Scientist: The site on monooxygenase ycnE, from Enterobacterales, combines charged and polar helical side chains, a hydrophobic patch and strand backbone. How can an antibody satisfy such different chemistries at once?

The target sequence is: MSEVRIVATLIAKPEHKAAIHSAVERVVEPSRQEMGNIQYDLHEEIGHKGTYVFFEVWASQEAVDRHNNTVHFQNFVKEVEGKLETLDIKVLHQIA

The starting antibody Fv is: VH: EVQLVESGGGLVKPGGSLRLSCAASGFTFSDNYMHWVRQAPGKGLEWVSSISPREGFKYYADSVKGRFTISRDNSGNSLFLQMNSLRVEDTAVYYCARTTRDEDGGRYYFPFDNWGQGTLVTVSS VL: QSVLTQTPSASGTPGQRVTISCSGSRSRIRSNGGYWFQQFPGAAPQLLIYRDDQRASGVPARFSGSKSDTSASLAISGLRSEDEAHYYCAAYRHWIFRYVFGGGTKVTVL

Co-folded model of the target and the binder:
């Protein structure tokens, strides 16, 4: 099975920056503890408060499915619903 | 050659049940996401349900959740849709479809890259 | 709203260029859209375009896809009578595992 690499960018609506910040911080450690997670790193863009970027590496697509079905991730999705200006998910393979 | 062949469609009364089957050949069935997509007569395409390759994570459109159950038998290369509490609006041709990986190590997925011929379900009193 | 909006019909004469559009939210189009399917009368759909602008195997070069933040387009250059079909755009919502199809565009060759 091939590794799955994901870059997810979230831009919070201005009125929801604090709620989004709390939600993105909370989801990191439970996600790192999952079987099949290789990397799960949260960043905030320099100079753009409220813009968050996740770097994720998973052992397989079914590891991503398992992640998406965990209670901690489903709670995260509910917490951010309606509060994002942008959600951009790129699924990638490494070429160098 | 990839082949997907649906069966089990027919006429059923509202509130009834049907079980659809899809026989797969020409590819490694257990490596692929499988899907049901339906098309009401004269209407567009509607995604119904999907199932992951090996762990069997199941996904449903809101319109069928709680009434339909997707399942697979990887040793028998078969996909199923158990449809309960059928309604007139479930009347459609039901297609079986697969998702495959791209040539670059399978990191990209191409949803619905192969479809069966469909099986007609008619829900009518 | 999870709706992808397509023009319901388009037409042209043989040799002309026909363009059909599919619009939706920025997140559905920008990152998760760009799939097109062709369906001939009485037949199952077939994958035509993936990843915005890549043709599926065996698809003629006269089919091309493009995308902006909120819209995807399929163009058929050098229109031929065999291109008469319904065309559907689609998008995938990664986190909640949802596929959404547009309502379809009937292309008529006059």
């Amino acid at each position: 099975m091939s590794e799955v690499r994901i870059v997810a960018t979230l831009i919070a609506k201005p009125e929801h920056k604090a709620a989004i910040h709390s939600a993105v911080e909370r989801v990191v450690e439970p996600s790192r503890q999952e079987m099949g997670n290789i990397q799960y790193d949260l960043h905030e863009e320099i100079g753009h408060k409220g813009t968050y970027v996740f770097f994720e590496v998973w052992a397989s697509q079914e590891a991503v499915d398992r992640h998406n079905n965990t209670v901690h991730f489903q709670n995260f999705v509910k917490e951010v619903e309606g509060k994002l200006e942008t959600l951009d998910i790129k699924v990638l393979h490494q070429i160098a | 050659e990839v082949q997907l062949v649906e069966s089990g469609g027919g006429l059923v009364k509202p509130g009834g049940s049907l079980r659809l089957s899809c026989a797969a050949s020409g590819f490694t069935f257990s490596d692929n996401y499988m899907h049901w997509v339906r098309q009401a007569p004269g209407k567009g395409l509607e995604w119904v349900s999907s199932i992951s390759p090996r762990e069997g994570f199941k996904y449903y459109a809101d319109s069928v959740k709680g009434r339909f159950t997707i399942s697979r038998d990887n040793s028998g290369n078969s996909l199923f849709l158990q449809m309960n509490s059928l309604r007139v609006e479930d009347t459609a041709v039901y297609y079986c479809a697969r998702t495959t990986r791209d040539e670059d190590g399978g990191r990209y997925y191409f949803p619905f890259d192969n479809w069966g011929q469909g099986t007609l379900v008619t829900v009518s009193s | 709203q999870s709706v992808l909006t397509q023009t319901p019909s388009a037409s042209g004469t043989p040799g002309q260029r026909v363009t059909i559009s599919c619009s939706g939210s920025r997140s559905r189009i920008r990152s998760n859209g760009g799939y097109w399917f062709q369906q001939f009368p009485g037949a199952a759909p077939q994958l035509l375009i993936y990843r915005d602008d890549q043709r599926a195997s065996g698809v003629p070069a006269r089919f091309s896809g493009s995308k902006s933040d909120t819209s995807a387009s399929l163009a058929i250059s050098g229109l031929r009578s065999e291109d008469e079909a319904h065309y559907y755009c689609a998008a995938y919502r990664h986190w909640i595992f949802r596929y959404v199809f547009g309502g379809g565009t009937k292309v008529t060759v006059l």

Colleague: We can compare replacements against the parent, the best design so far. All structures and binding outcomes here are computed, not measured, and may be mistaken. Numbering runs sequentially along each chain, with VH and VL marking the antibody's residues.

Scientist: What does VH Tyr59Phe do in CDR-H2?

Colleague: Predicted binding is greatly reduced. The tyrosine hydrogen-bonds to target Asp65 and Asn69, while the variant has no reliable pose. Phenylalanine lacks only the hydroxyl, so that group probably anchors the loop to the helix.

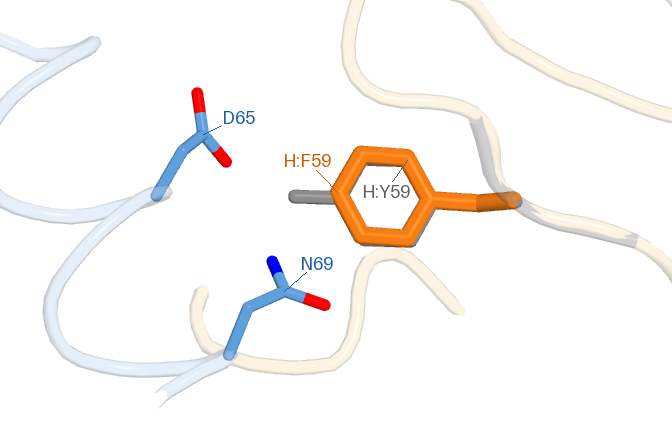
VH Tyr59Phe is overlaid on the parent's pose near target Asp65 and Asn69, with the old side chain gray, the new orange and target residues blue. Each close-up shows one of several predicted models, with close polar atoms joined by dashes; only those that persist from model to model count as bonds in the text.

Scientist: And VH Phe57Gln, in the same loop?

Colleague: It comes out behind in the prediction. The ring lies against target Asp65, Arg66 and Asn69. Flexible glutamine may cover them poorly, though its placement is uncertain.

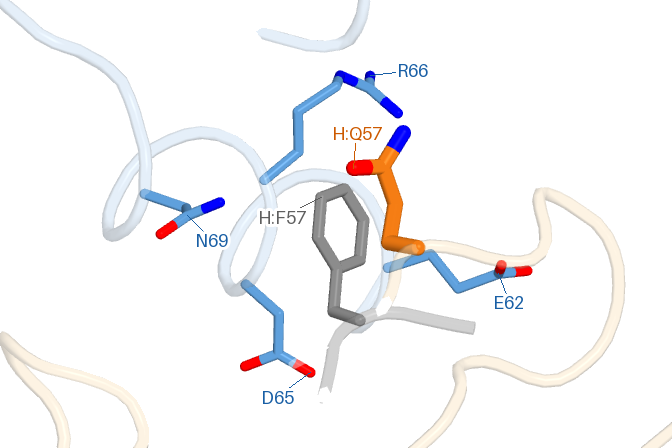
VH Phe57Gln is shown with target Glu62, Asp65, Arg66 and Asn69.

Scientist: What about VH Phe57Asn with VL Arg26Glu in CDR-L1?

Colleague: That pair is predicted to weaken binding sharply, and no dependable pose emerges. It removes the same ring and reverses a charge that grazes target Thr86. Their effects cannot be separated.

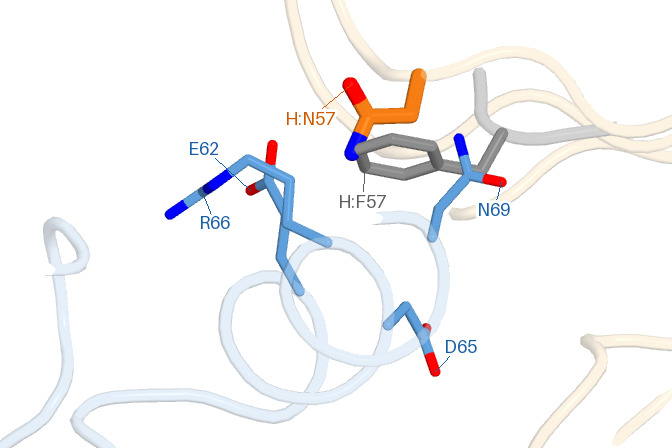
VH Phe57Asn is shown with target Glu62, Asp65, Arg66 and Asn69.

Scientist: How does VH Arg54Gln in CDR-H2 fare with VL Trp95Phe in CDR-L3?

Colleague: It falls far behind in the prediction, without a settled pose. In the parent, the arginine makes a backbone hydrogen bond to target Glu62, and the tryptophan nestles among target Leu10, Phe73, Phe76, Val77, Leu87 and Ile89. A smaller ring might underfill that hydrophobic patch, but either replacement could be responsible.

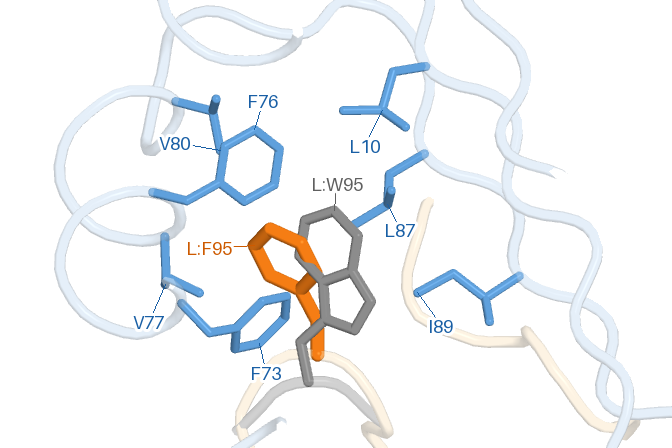
VL Trp95Phe appears among target residues including Leu10, Phe73, Phe76 and Ile89.

Scientist: What happens with VH Tyr33Ile in CDR-H1?

Colleague: Predicted binding is much reduced. Tyrosine rests against target Gln61 and Asp65 and hydrogen-bonds to the aspartate. Isoleucine has neither ring nor hydroxyl, which may be why the variant cannot be placed reliably.

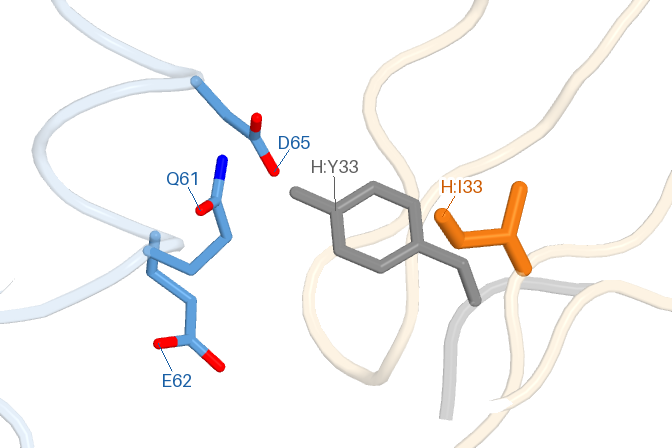
VH Tyr33Ile is drawn with target Gln61, Glu62 and Asp65.

Scientist: And VH Arg107Pro in CDR-H3?

Colleague: Predicted binding is improved, and this becomes the parent. Arginine lies against target His93, whereas proline meets target Val4 and Val91. Meanwhile VL Arg28 and Arg30 gain backbone-to-backbone hydrogen bonds with target Leu87, and VL Ile29 settles against it. Proline restricts the backbone, perhaps favoring a loop shape that seats VL better.

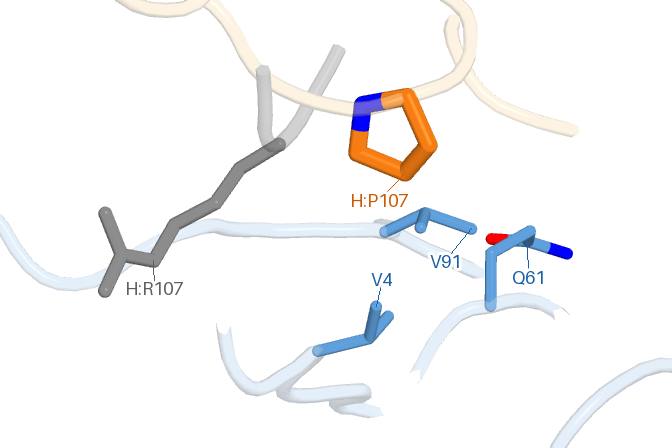
VH Arg107Pro is shown near target Val4, Gln61 and Val91, with the old binder overlaid on the new pose.

Scientist: What does VL Trp95Leu do on that parent?

Colleague: It is predicted to weaken binding greatly, leaving no trustworthy pose. Leucine is hydrophobic too, but probably too small to span the patch from target Leu10 to Ile89.

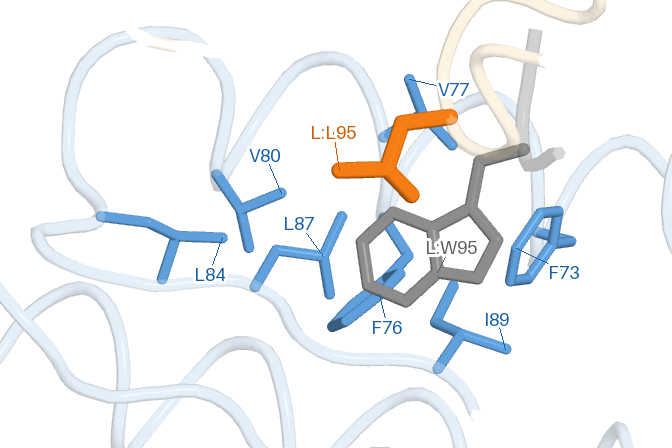
VL Trp95Leu appears with target residues including Phe73, Phe76, Val77 and Leu87.

Scientist: How about VH Phe57Tyr together with VH Glu103Arg in CDR-H3?

Colleague: The pair comes out ahead in the prediction, and both carry forward. Tyrosine preserves the ring's contacts with target Asp65, Arg66 and Asn69, and its hydroxyl may suit those polar surroundings. VH position 103 has no stable contact before or after, and VL Asn32 loses hydrogen bonds to the backbone of target Ile89 and Val91. The contacts don't explain the gain or single out either replacement.

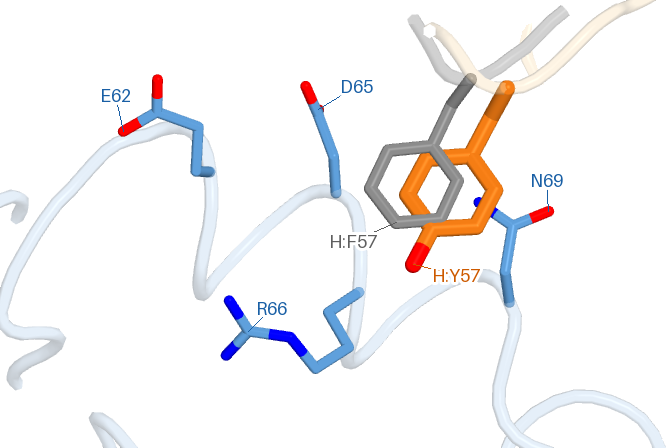
VH Phe57Tyr is drawn with target Glu62, Asp65, Arg66 and Asn69.

Scientist: And VL Trp95Leu in this new setting?

Colleague: Predicted binding is greatly reduced. Leucine reaches target Val77 and Leu87 but loses Leu10, Phe73, Phe76 and Ile89. A new contact between VL Asn32 and target Val91 apparently cannot compensate.

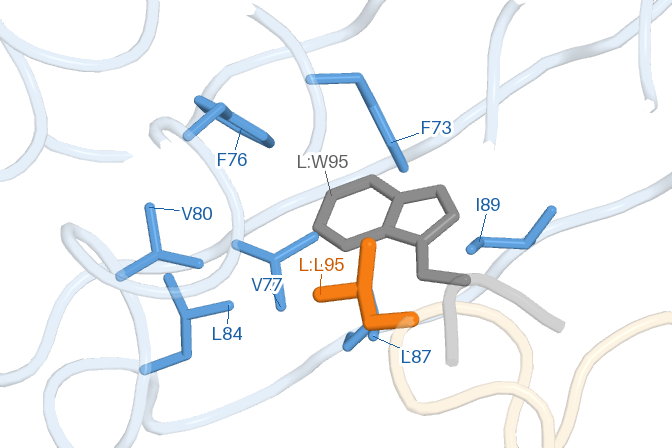
VL Trp95Leu is shown among target residues including Phe73, Val77, Leu87 and Ile89.

Scientist: What comes of VH Tyr33Arg?

Colleague: It lands far behind in the prediction, with no reliable pose. This parent's tyrosine hydrogen-bonds to target Gln61 and Asp65. Arginine could in principle pair with aspartate, so this trial and the isoleucine one suggest a need for a polar group held on a rigid ring.

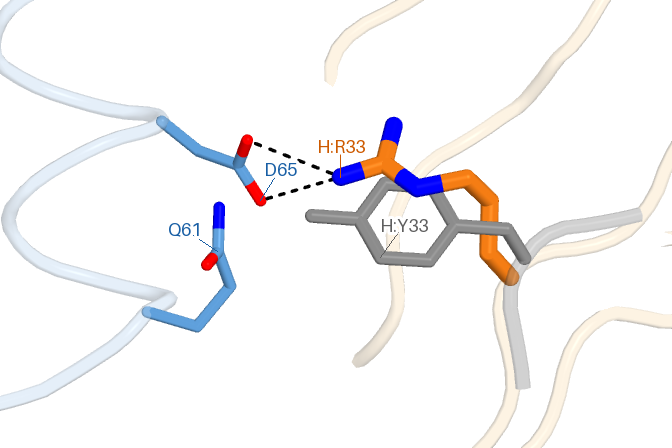
VH Tyr33Arg appears beside target Gln61 and Asp65.

Scientist: What about VL Arg30Lys in CDR-L1 with VL Ile96Ala in CDR-L3?

Colleague: Together they are predicted to weaken binding. Lysine keeps the backbone bond with target Leu87 but loses packing against Thr86, and alanine gives up a glancing contact with target Val77. Those losses may outweigh the new contacts of VH Tyr109, VL Trp95 and VL Phe97 with target Gln61, Val80 and Asn68, respectively.

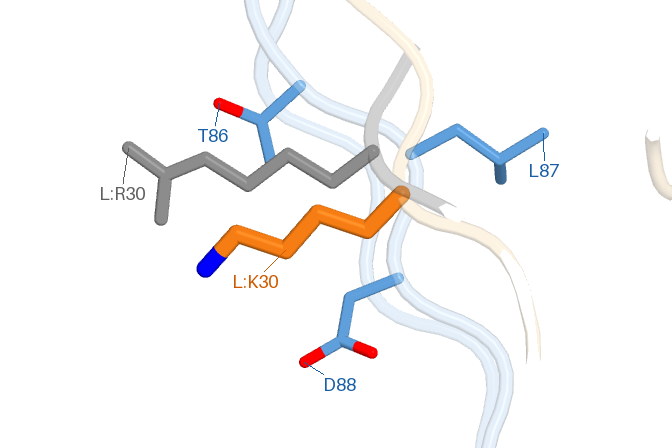
VL Arg30Lys is drawn with target Thr86, Leu87 and Asp88.

Scientist: What does the reversal VH Pro107Arg give?

Colleague: Predicted binding is sharply reduced. Proline sits against target Gln61 in this parent, while arginine returns to target His93 with packing and a backbone hydrogen bond. Loop shape plausibly matters more than those contacts.

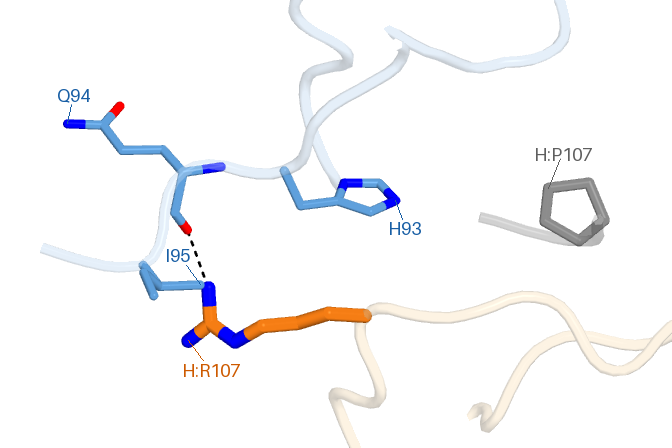
VH Pro107Arg is shown near target His93, Gln94 and Ile95, with the old binder overlaid on the new pose.

Scientist: And VH Ser52Thr in CDR-H2?

Colleague: It is predicted to strengthen binding and joins the parent. Either residue only brushes target Asp65, so contacts offer no explanation. The added methyl group might steady the loop.

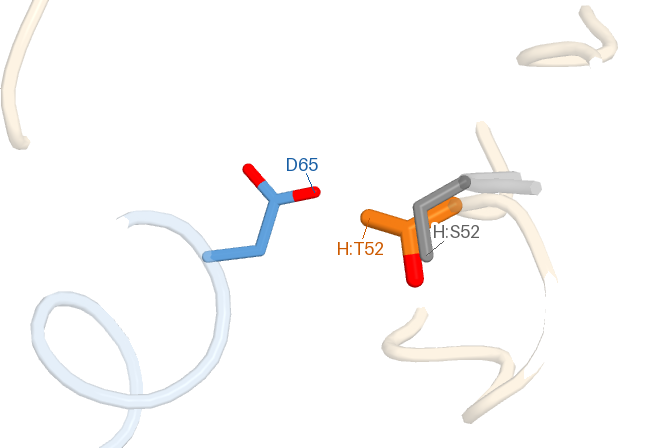
VH Ser52Thr appears beside target Asp65.

Scientist: With that threonine present, how does VL Trp95Leu fare?

Colleague: It comes out behind in the prediction. Leucine retains target Phe73, Val77 and Leu87 but misses Leu10, Phe76 and Ile89. Elsewhere, VH Tyr33 gains a hydrogen bond to target Gln61, VH Thr52 packs against target Asp65, and VH Arg101 forms a salt bridge with target Glu62, possibly softening the loss.

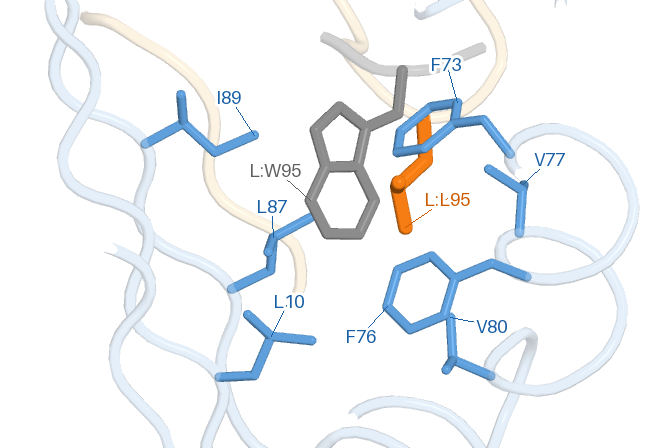
VL Trp95Leu is drawn with target residues including Leu10, Phe73, Val77 and Leu87.

Scientist: What if VL Ser31Leu in CDR-L1 accompanies VL Trp95Leu?

Colleague: Predicted binding is greatly reduced. VL position 31 trades a faint touch on target Ile89 for packing against Asp88, an unlikely partner for leucine. VL position 95 again covers less of the patch, although VL Phe97 gains contact with target Asn68 and Phe73. Since this fares worse than VL Trp95Leu alone, the extra leucine seems to add a cost.

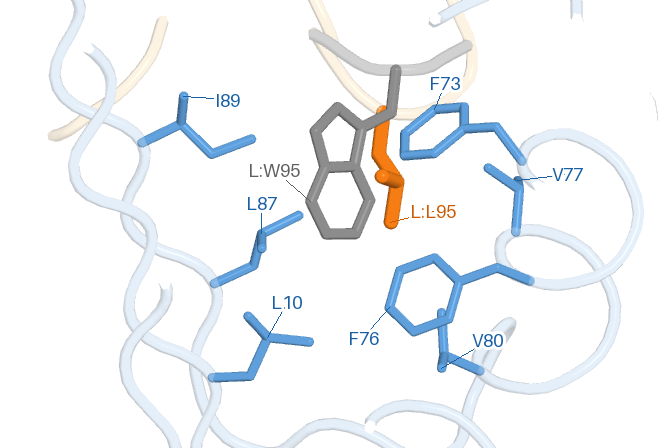
VL Trp95Leu appears among target residues including Leu10, Phe73, Phe76 and Ile89.

Scientist: How does VH Arg54Asn compare?

Colleague: It is predicted to weaken binding. In this parent, arginine lies along target Glu62 and forms a salt bridge with it. Shorter, neutral asparagine offers only a hydrogen bond. The lost charge pairing probably matters, despite a new hydrogen bond from VH Tyr33 to target Gln61.

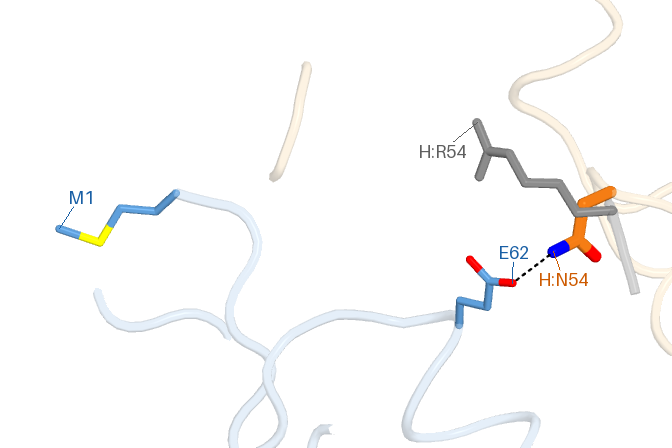
VH Arg54Asn is shown with target Met1 and Glu62.

Scientist: And VL Arg30Lys by itself?

Colleague: Predicted binding is reduced. The backbone bond with target Leu87 disappears and lysine finds no lasting contact, though VL Ser31 now hydrogen-bonds to that backbone. The charge is conserved, so arginine's shape may help position the loop.

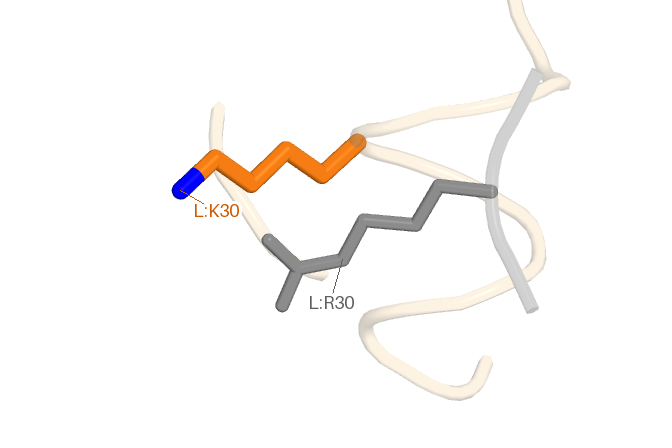
VL Arg30Lys is shown with the old binder overlaid on the new pose and no target residue near enough to draw.

Scientist: Which design is best overall?

Colleague: The one carrying VH Ser52Thr, Phe57Tyr, Glu103Arg and Arg107Pro. It comes out far ahead of the start in the prediction, with moderate confidence in its modelled interface.

Its sequence is: VH: EVQLVESGGGLVKPGGSLRLSCAASGFTFSDNYMHWVRQAPGKGLEWVSSITPREGYKYYADSVKGRFTISRDNSGNSLFLQMNSLRVEDTAVYYCARTTRDRDGGPYYFPFDNWGQGTLVTVSS VL: QSVLTQTPSASGTPGQRVTISCSGSRSRIRSNGGYWFQQFPGAAPQLLIYRDDQRASGVPARFSGSKSDTSASLAISGLRSEDEAHYYCAAYRHWIFRYVFGGGTKVTVL

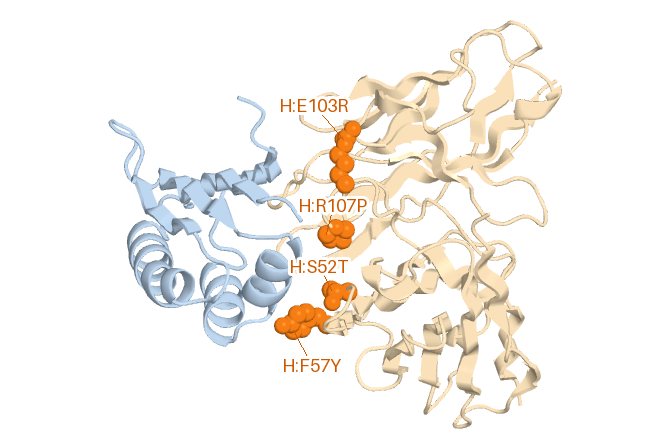
The whole final complex shows the target in pale blue, the binder in pale orange and side chains differing from the start as orange spheres.

Scientist: So what does this target want from a binder?

Colleague: The predictions favor tryptophan at VL 95, spanning the hydrophobic patch. Along the polar helix, they favor hydrogen-bonding tyrosines at VH 33 and 59 for target Asp65 and Asn69, an aromatic ring at VH 57, and arginine at VH 54 opposite target Glu62. VH Glu55 pairs with target Arg66, though no trial tests it.

They also favor proline at VH 107, threonine at VH 52 and arginine at VL 30, whose backbone meets target Leu87, perhaps all for loop shape. They argue against shrinking the aromatic anchors, removing their hydroxyls or neutralizing VH 54, and against assuming that similar charge or hydrophobicity makes side chains interchangeable.